The surface covered by this binder was mostly helical, a patch of aromatic and aliphatic side chains bordered by charged and polar ones. It belonged to a bacterial MIP18 family-like domain-containing protein, and the binder was an 80-residue miniprotein.

Target sequence: MSGKPYKMNSNNLKEKIMETLHKVIDPETGIDVVSMGLIKKLEVTDDEKVELIFSPSMPTCPLGFKLAFDIRNAISQVEGVRQIDMQVTDFIYADKLNQILSEVDRTL

Starting binder: SSEEELEKIVEEVEEVVEKVKEAEEDKDASLEELYKLLDEAEYILYEFIQQGLPNEENEDVFDEILKLIKIVMILIQKAN

Here is the predicted structure of the unmutated complex.
Amino acid sequence: MSGKPYKMNSNNLKEKIMETLHKVIDPETGIDVVSMGLIKKLEVTDDEKVELIFSPSMPTCPLGFKLAFDIRNAISQVEGVRQIDMQVTDFIYADKLNQILSEVDRTL
Amino acid sequence: SSEEELEKIVEEVEEVVEKVKEAEEDKDASLEELYKLLDEAEYILYEFIQQGLPNEENEDVFDEILKLIKIVMILIQKAN
Repeated sequence: MSGKPYKMNSNNLKEKIMETLHKVIDPETGIDVVSMGLIKKLEVTDDEKVELIFSPSMPTCPLGFKLAFDIRNAISQVEGVRQIDMQVTDFIYADKLNQILSEVDRTL
Repeated sequence: SSEEELEKIVEEVEEVVEKVKEAEEDKDASLEELYKLLDEAEYILYEFIQQGLPNEENEDVFDEILKLIKIVMILIQKAN
């Protein structure tokens, strides 16, 4: 028998994160980033670290930076989130964007 | 013209830089003020990208806008 919680805080926190991500709207489509399928991975670990992969709809999406920042900032406002590990993929500026996100996360 | 559009972006960047410097010095800048600055910087970045991709002649402007966004995001985290 494992003492690991698997239906406790991490599931509840994941649901809250999904709720807030449904409020992040791509202004060109008017559709939230979750319904558009832009969140390729969302997991919450036992220590309340959020692991997330975001891919903009196109490699050259002019909103790629803005959406990534909006997603990250929405998650950071959810009570209980201790750390965010966000990776951007399928974007021509992924390296620059991931560097910025990494630096912001390290200052907490 | 694309030259005129870049000049306007540079002016917008300079204005936001001054506001961010004031927010750093103030240390009492509200979350509302910081989120407004973030919105301004993100919109400038959107405008920049809409004109075309960065090149050797304007990559410094691109990097400056990204640096500005990073600074404001760090300020927001510290204010929380």

All structures were computed, and every verdict on binding was a prediction from scoring a modelled interface, not a measurement. Each variant was built on the current lead, initially the starting binder, and compared with it.

## Variant 1: position 69

Lysine in place of Ile69 came out behind in the prediction. Both side chains lay against target Phe69, but the binder shifted, and its Leu45 lost contact with target Phe65. A charged group was probably a poor neighbour for this aromatic surface.

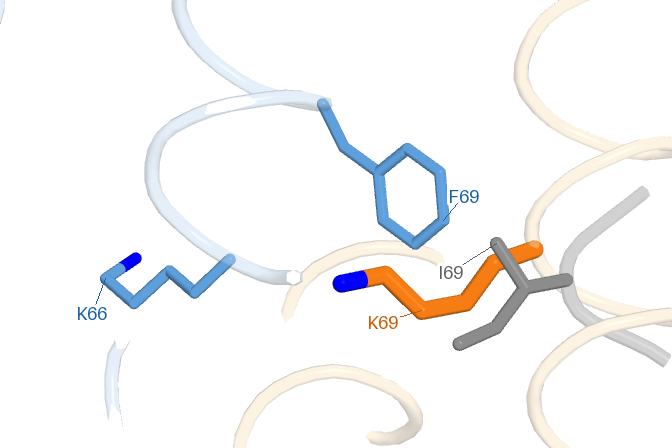
Lysine (new, orange) in place of Ile69 (old, gray), with target Lys66 and Phe69 in blue. Dashes in these pictures mark polar contacts in a single prediction; a bond that most other predictions lack is treated as absent in the text.

## Variant 2: position 77

Aspartate in place of Gln77 left the prediction essentially unchanged. The glutamine had hydrogen-bonded to the target's Arg72, Thr107 and Val104 backbone, and touched its Leu108. Aspartate exchanged all this for a salt bridge with Arg72, apparently an even trade.

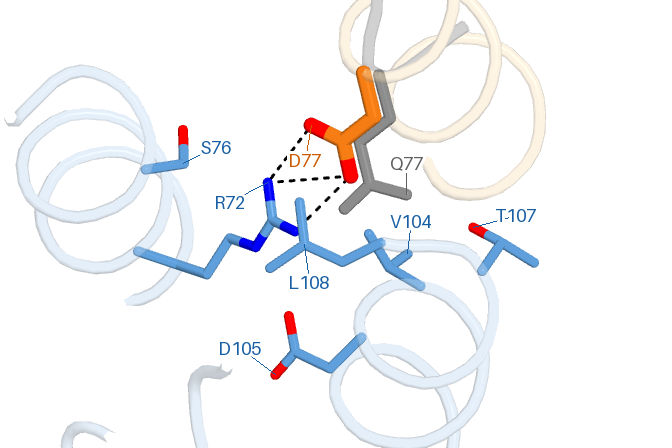
Aspartate in place of Gln77, near target Arg72, Val104, Thr107 and Leu108.

## Variant 3: position 53

With aspartate in place of Leu53, the design scored about level. This loop position gave up nonpolar contact with target Ile92 and gained a hydrogen bond to target Tyr93, which may have compensated.

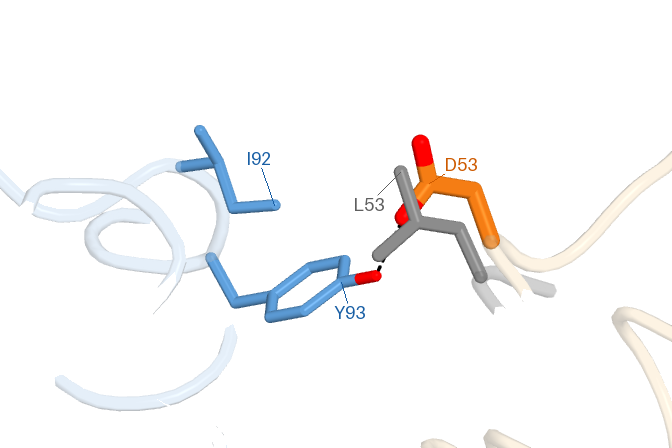
Aspartate in place of Leu53, beside target Ile92 and Tyr93.

## Variant 4: positions 46, 66 and 73

Phenylalanine in place of each of Tyr46, Leu66 and Met73 was far inferior by the score. Position 46 lost target Leu63 and position 66 lost target Ile100, although position 73 added target Arg72. Rigid rings may have fitted less well despite being hydrophobic, but no single replacement could be blamed.

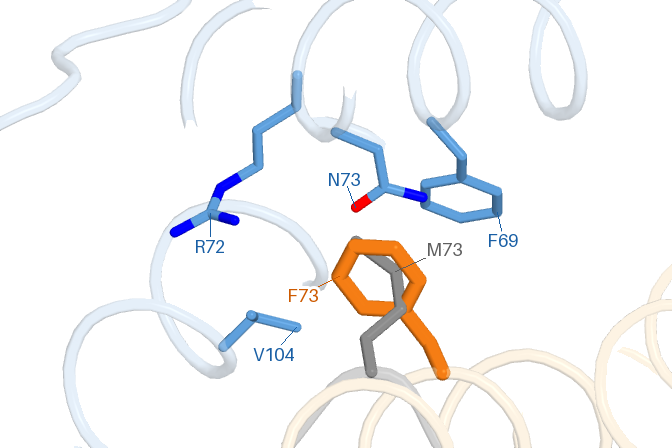
Phenylalanine in place of Met73, among target Phe69, Arg72 and Val104.

## Variant 5: positions 42, 45 and 70

Aspartate in place of both Glu42 and Leu45, with glutamate in place of Lys70, was predicted to impair binding severely. The binder could not be placed reliably, leaving only the old contacts as clues. Its Leu45 had rested on target Phe65, while its Glu42 and Lys70 had paired with target Lys66 and Glu103, respectively. Plausibly, one new carboxylate faced an aromatic ring and another faced a like charge.

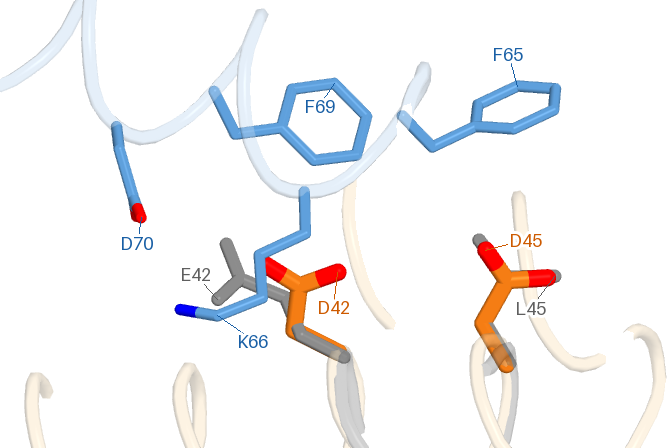
Aspartate in place of Glu42 and Leu45, overlaid on the earlier pose near target Phe65, Lys66, Phe69 and Asp70.

## Variant 6: positions 35, 42 and 69

This variant combined threonine in place of Tyr35, tryptophan in place of Glu42 and phenylalanine in place of Ile69, and it was inferior by the score. Position 35 lost its hydrogen bond to target Gln77, while position 69 still met target Phe69. The tryptophan gave up the salt bridge to target Lys66 and reached target Pro62 and Leu63, seemingly crowding out binder Tyr46, which lost both.

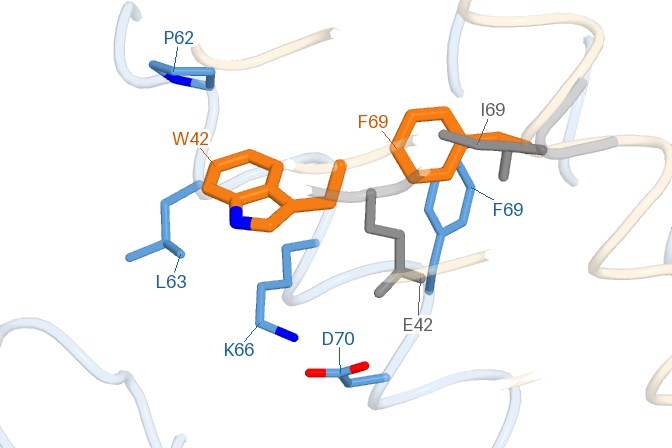
Tryptophan in place of Glu42 and phenylalanine in place of Ile69, with target Pro62, Leu63, Lys66 and Phe69.

## Variant 7: positions 38, 70 and 73

Methionine in place of Leu38, arginine in place of Lys70 and glycine in place of Met73 together came out far behind in the prediction. No trustworthy arrangement of the complex emerged. Binder Met73 had covered target Phe69 and Val104, and glycine both removes that side chain and tends to destabilize helices. It was a reasonable suspect, though never tested alone.

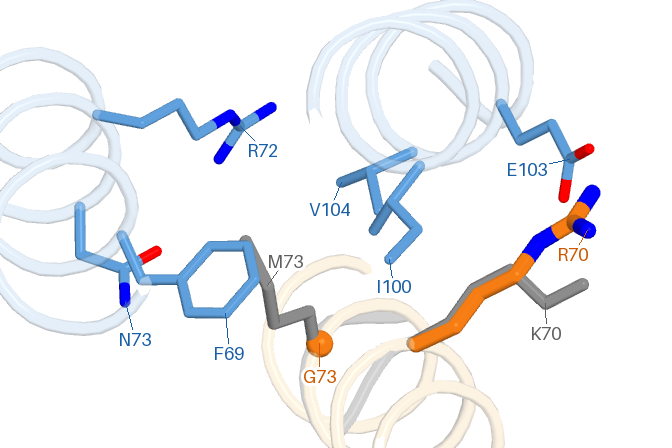
Arginine in place of Lys70 and glycine in place of Met73, overlaid on the earlier pose near target Phe69, Glu103 and Val104.

## Variant 8: positions 50, 54 and 77

Serine in place of Gln50, alanine in place of Pro54 and aspartate in place of Gln77 gave a design far superior by the score. Position 50 only grazed target Pro62 before and after, position 54 eased away from target Tyr93, and the aspartate again paired with target Arg72. Elsewhere, binder Ile49 reached Tyr93, and binder Glu59 formed a salt bridge with target Lys96.

Removing the proline may have let neighbouring residues settle differently. Since the aspartate alone had been neutral, the gain presumably needed at least one of the other replacements. All three were carried forward in the current lead.

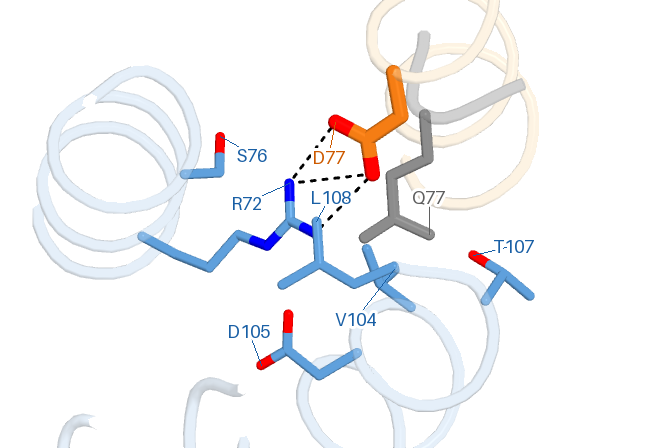
Aspartate in place of Gln77, with target Arg72, Thr107 and Leu108.

## Variant 9: position 62

Isoleucine in place of Phe62 was predicted to impair binding greatly. The ring had spanned target Phe65, Tyr93 and Lys96, whereas isoleucine reached only Tyr93, and the binder moved. The smaller, branched side chain apparently could not fill the same space.

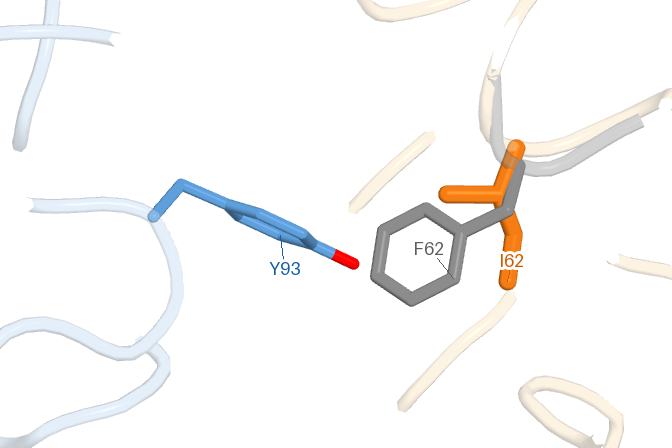
Isoleucine in place of Phe62 beside target Tyr93, with the old binder overlaid on the new pose.

## Variant 10: positions 45, 49 and 59

With phenylalanine in place of Leu45, valine in place of Ile49 and tryptophan in place of Glu59, the design fell far behind in the prediction. Position 45 kept target Phe65, but the valine held only target Pro62, and the tryptophan lost the salt bridge to target Lys96 without finding a lasting partner. Binder Phe62 also lost Phe65. Together, the replacements seemed to disturb a closely fitted cluster.

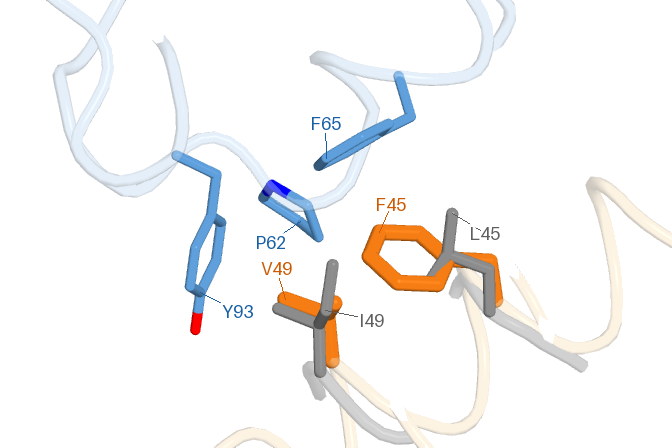
Valine in place of Ile49 and phenylalanine in place of Leu45, around target Pro62, Phe65 and Tyr93.

## Variant 11: position 49

Arginine in place of Ile49 was much inferior by the score. Isoleucine had nestled among target Pro62, Phe65 and Tyr93, while arginine lay against target Ile92 in a displaced binder. A long, charged side chain probably could not be accommodated in that nonpolar site.

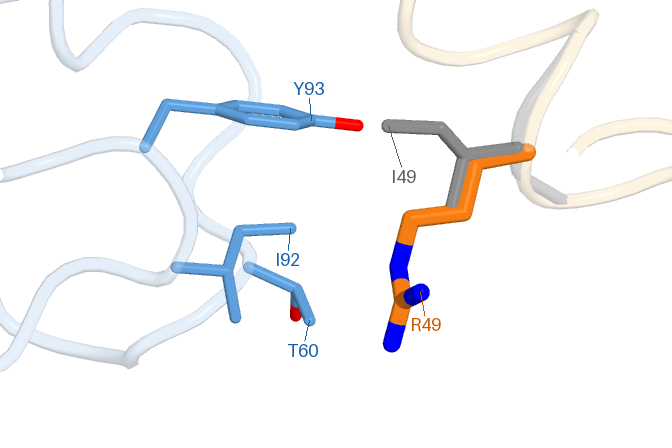
Arginine in place of Ile49 near target Thr60, Ile92 and Tyr93, with the old binder overlaid on the new pose.

## Variant 12: position 62

Valine in place of Phe62 came out far behind in the prediction. As with isoleucine, the position kept only target Tyr93 and the binder shifted. Both results suggested that hydrophobicity was insufficient here without the ring's reach.

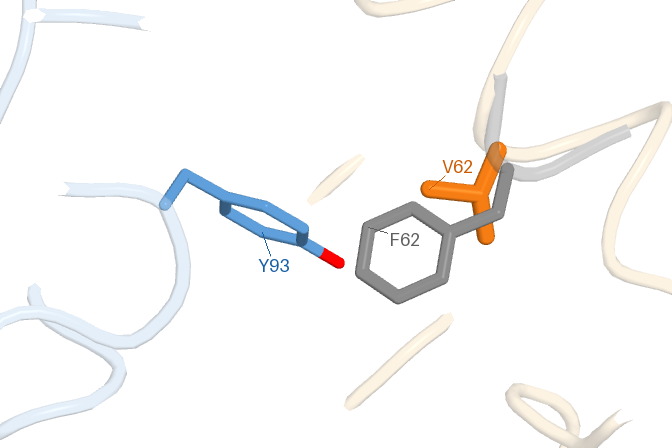
Valine in place of Phe62 beside target Tyr93, with the old binder superimposed on the new pose.

## Variant 13: position 28

Asparagine in place of Asp28 made no appreciable difference to the score. Neither residue at this loop position had a persistent contact with the target.

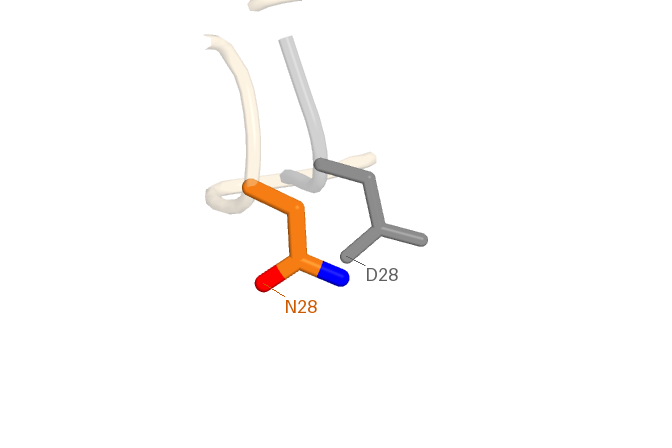
Asparagine in place of Asp28, with no target residue close enough to draw.

## Variant 14: position 30

Threonine in place of Ser30 roughly tied with the current lead in the prediction. The extra methyl group sat in a loop, away from the interface.

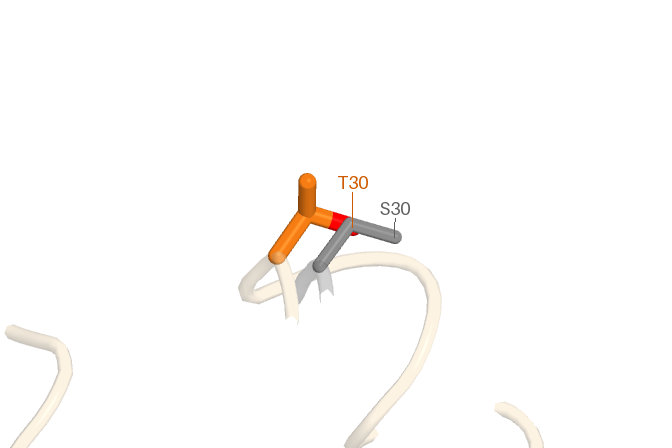
Threonine in place of Ser30, with no target residue nearby.

## Variant 15: position 45

Tyrosine in place of Leu45 was predicted to impair binding sharply. It kept target Phe65 and added both packing and a backbone hydrogen bond with target Pro62, yet binder Ile49 lost Phe65. The larger ring may have crowded its neighbour, although the contacts did not fully explain so large a drop.

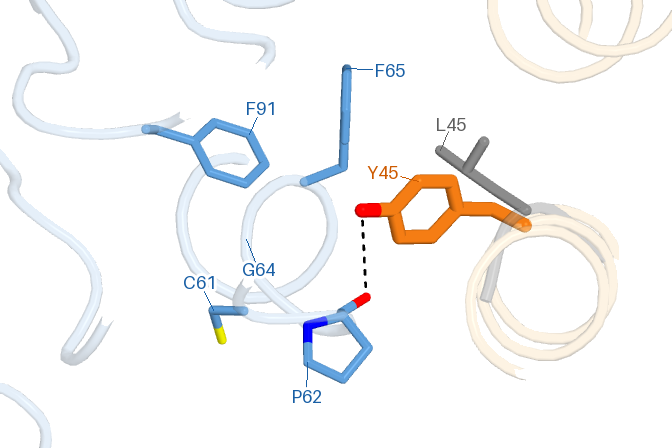
Tyrosine in place of Leu45, near target Pro62, Phe65 and Phe91.

## Variant 16: position 11

With lysine in place of Glu11, the score held about steady. This position in the first helix engaged the target with neither charge, which probably made the reversal harmless.

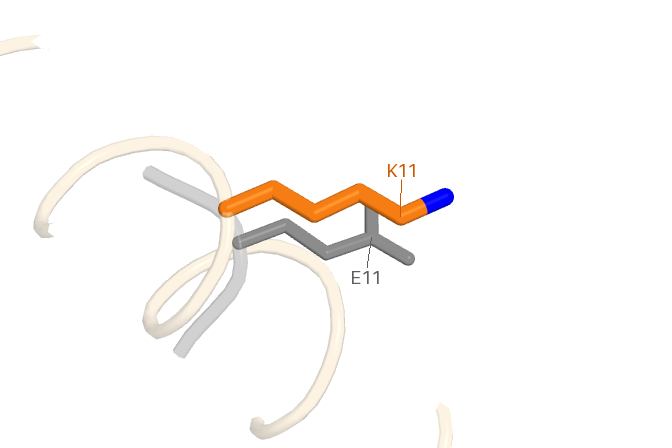
Lysine in place of Glu11, with no target residue within drawing range.

## Variant 17: position 42

Threonine in place of Glu42 came out ahead in the prediction and became the current lead. Glutamate had formed a salt bridge with target Lys66 and touched target Phe69, but it also sat near the negative charge of target Asp70. Threonine kept only packing against Lys66, while binder Met73 gained target Arg72.

Relief from repulsion may have outweighed the lost salt bridge. Aspartate had retained the charge and tryptophan had added bulk, consistent with a preference for something small and neutral, although both came with other replacements.

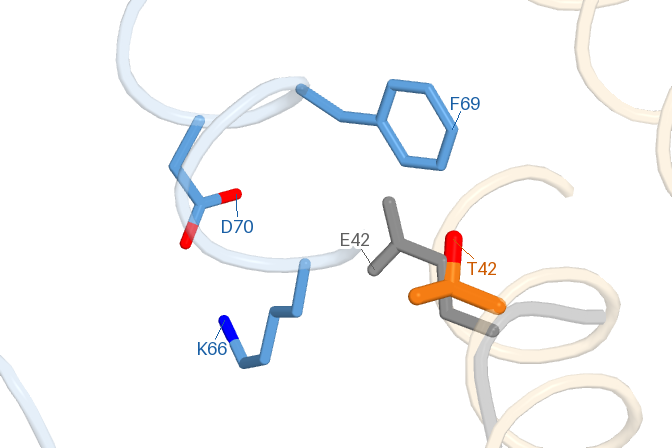
Threonine in place of Glu42, beside target Lys66, Phe69 and Asp70.

## The resulting design

The best design overall was variant 17, far superior to the start by the score and with a confidently modelled interface. It carried threonine in place of Glu42, serine in place of Gln50, alanine in place of Pro54 and aspartate in place of Gln77.

Final binder: SSEEELEKIVEEVEEVVEKVKEAEEDKDASLEELYKLLDEATYILYEFISQGLANEENEDVFDEILKLIKIVMILIDKAN

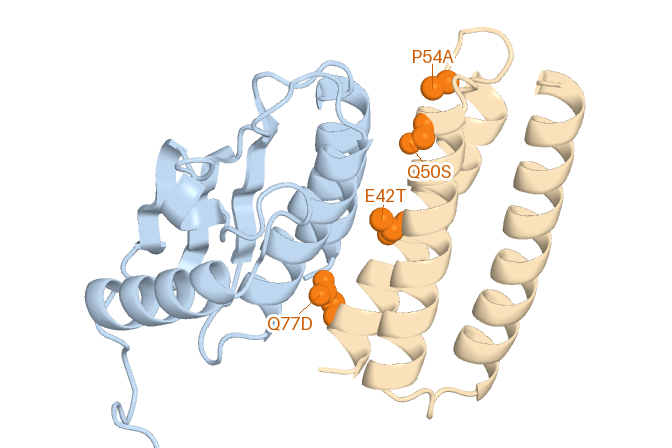
The final complex, with the target pale blue, the binder pale orange and side chains that differ from the start as orange spheres.

## What the predictions favored

The predictions favored a closely fitted nonpolar core around target Phe65, made of the binder's leucine at 45, isoleucine at 49 and phenylalanine at 62, with the last two also reaching target Tyr93. Binder Tyr46, Leu66, Ile69 and Met73 extended that cover over target Pro62, Leu63, Ile100, Phe69 and Val104.

At the rim, the favored design matched charges: binder Glu59 and Asp63 with target Lys96, binder Lys70 with target Glu103, and binder Asp77 with target Arg72, where glutamine had served about equally well. Near target Asp70, a small neutral residue was preferred at binder position 42. Binder Ser50 and Ala54 were supported only as part of a combination.

The changes to avoid, by these predictions, were positive charge at binder positions 49 and 69, smaller branched residues at 62, and tyrosine, or probably any large ring, at 45. On this surface, fit among neighbouring side chains appeared to matter more than added contacts.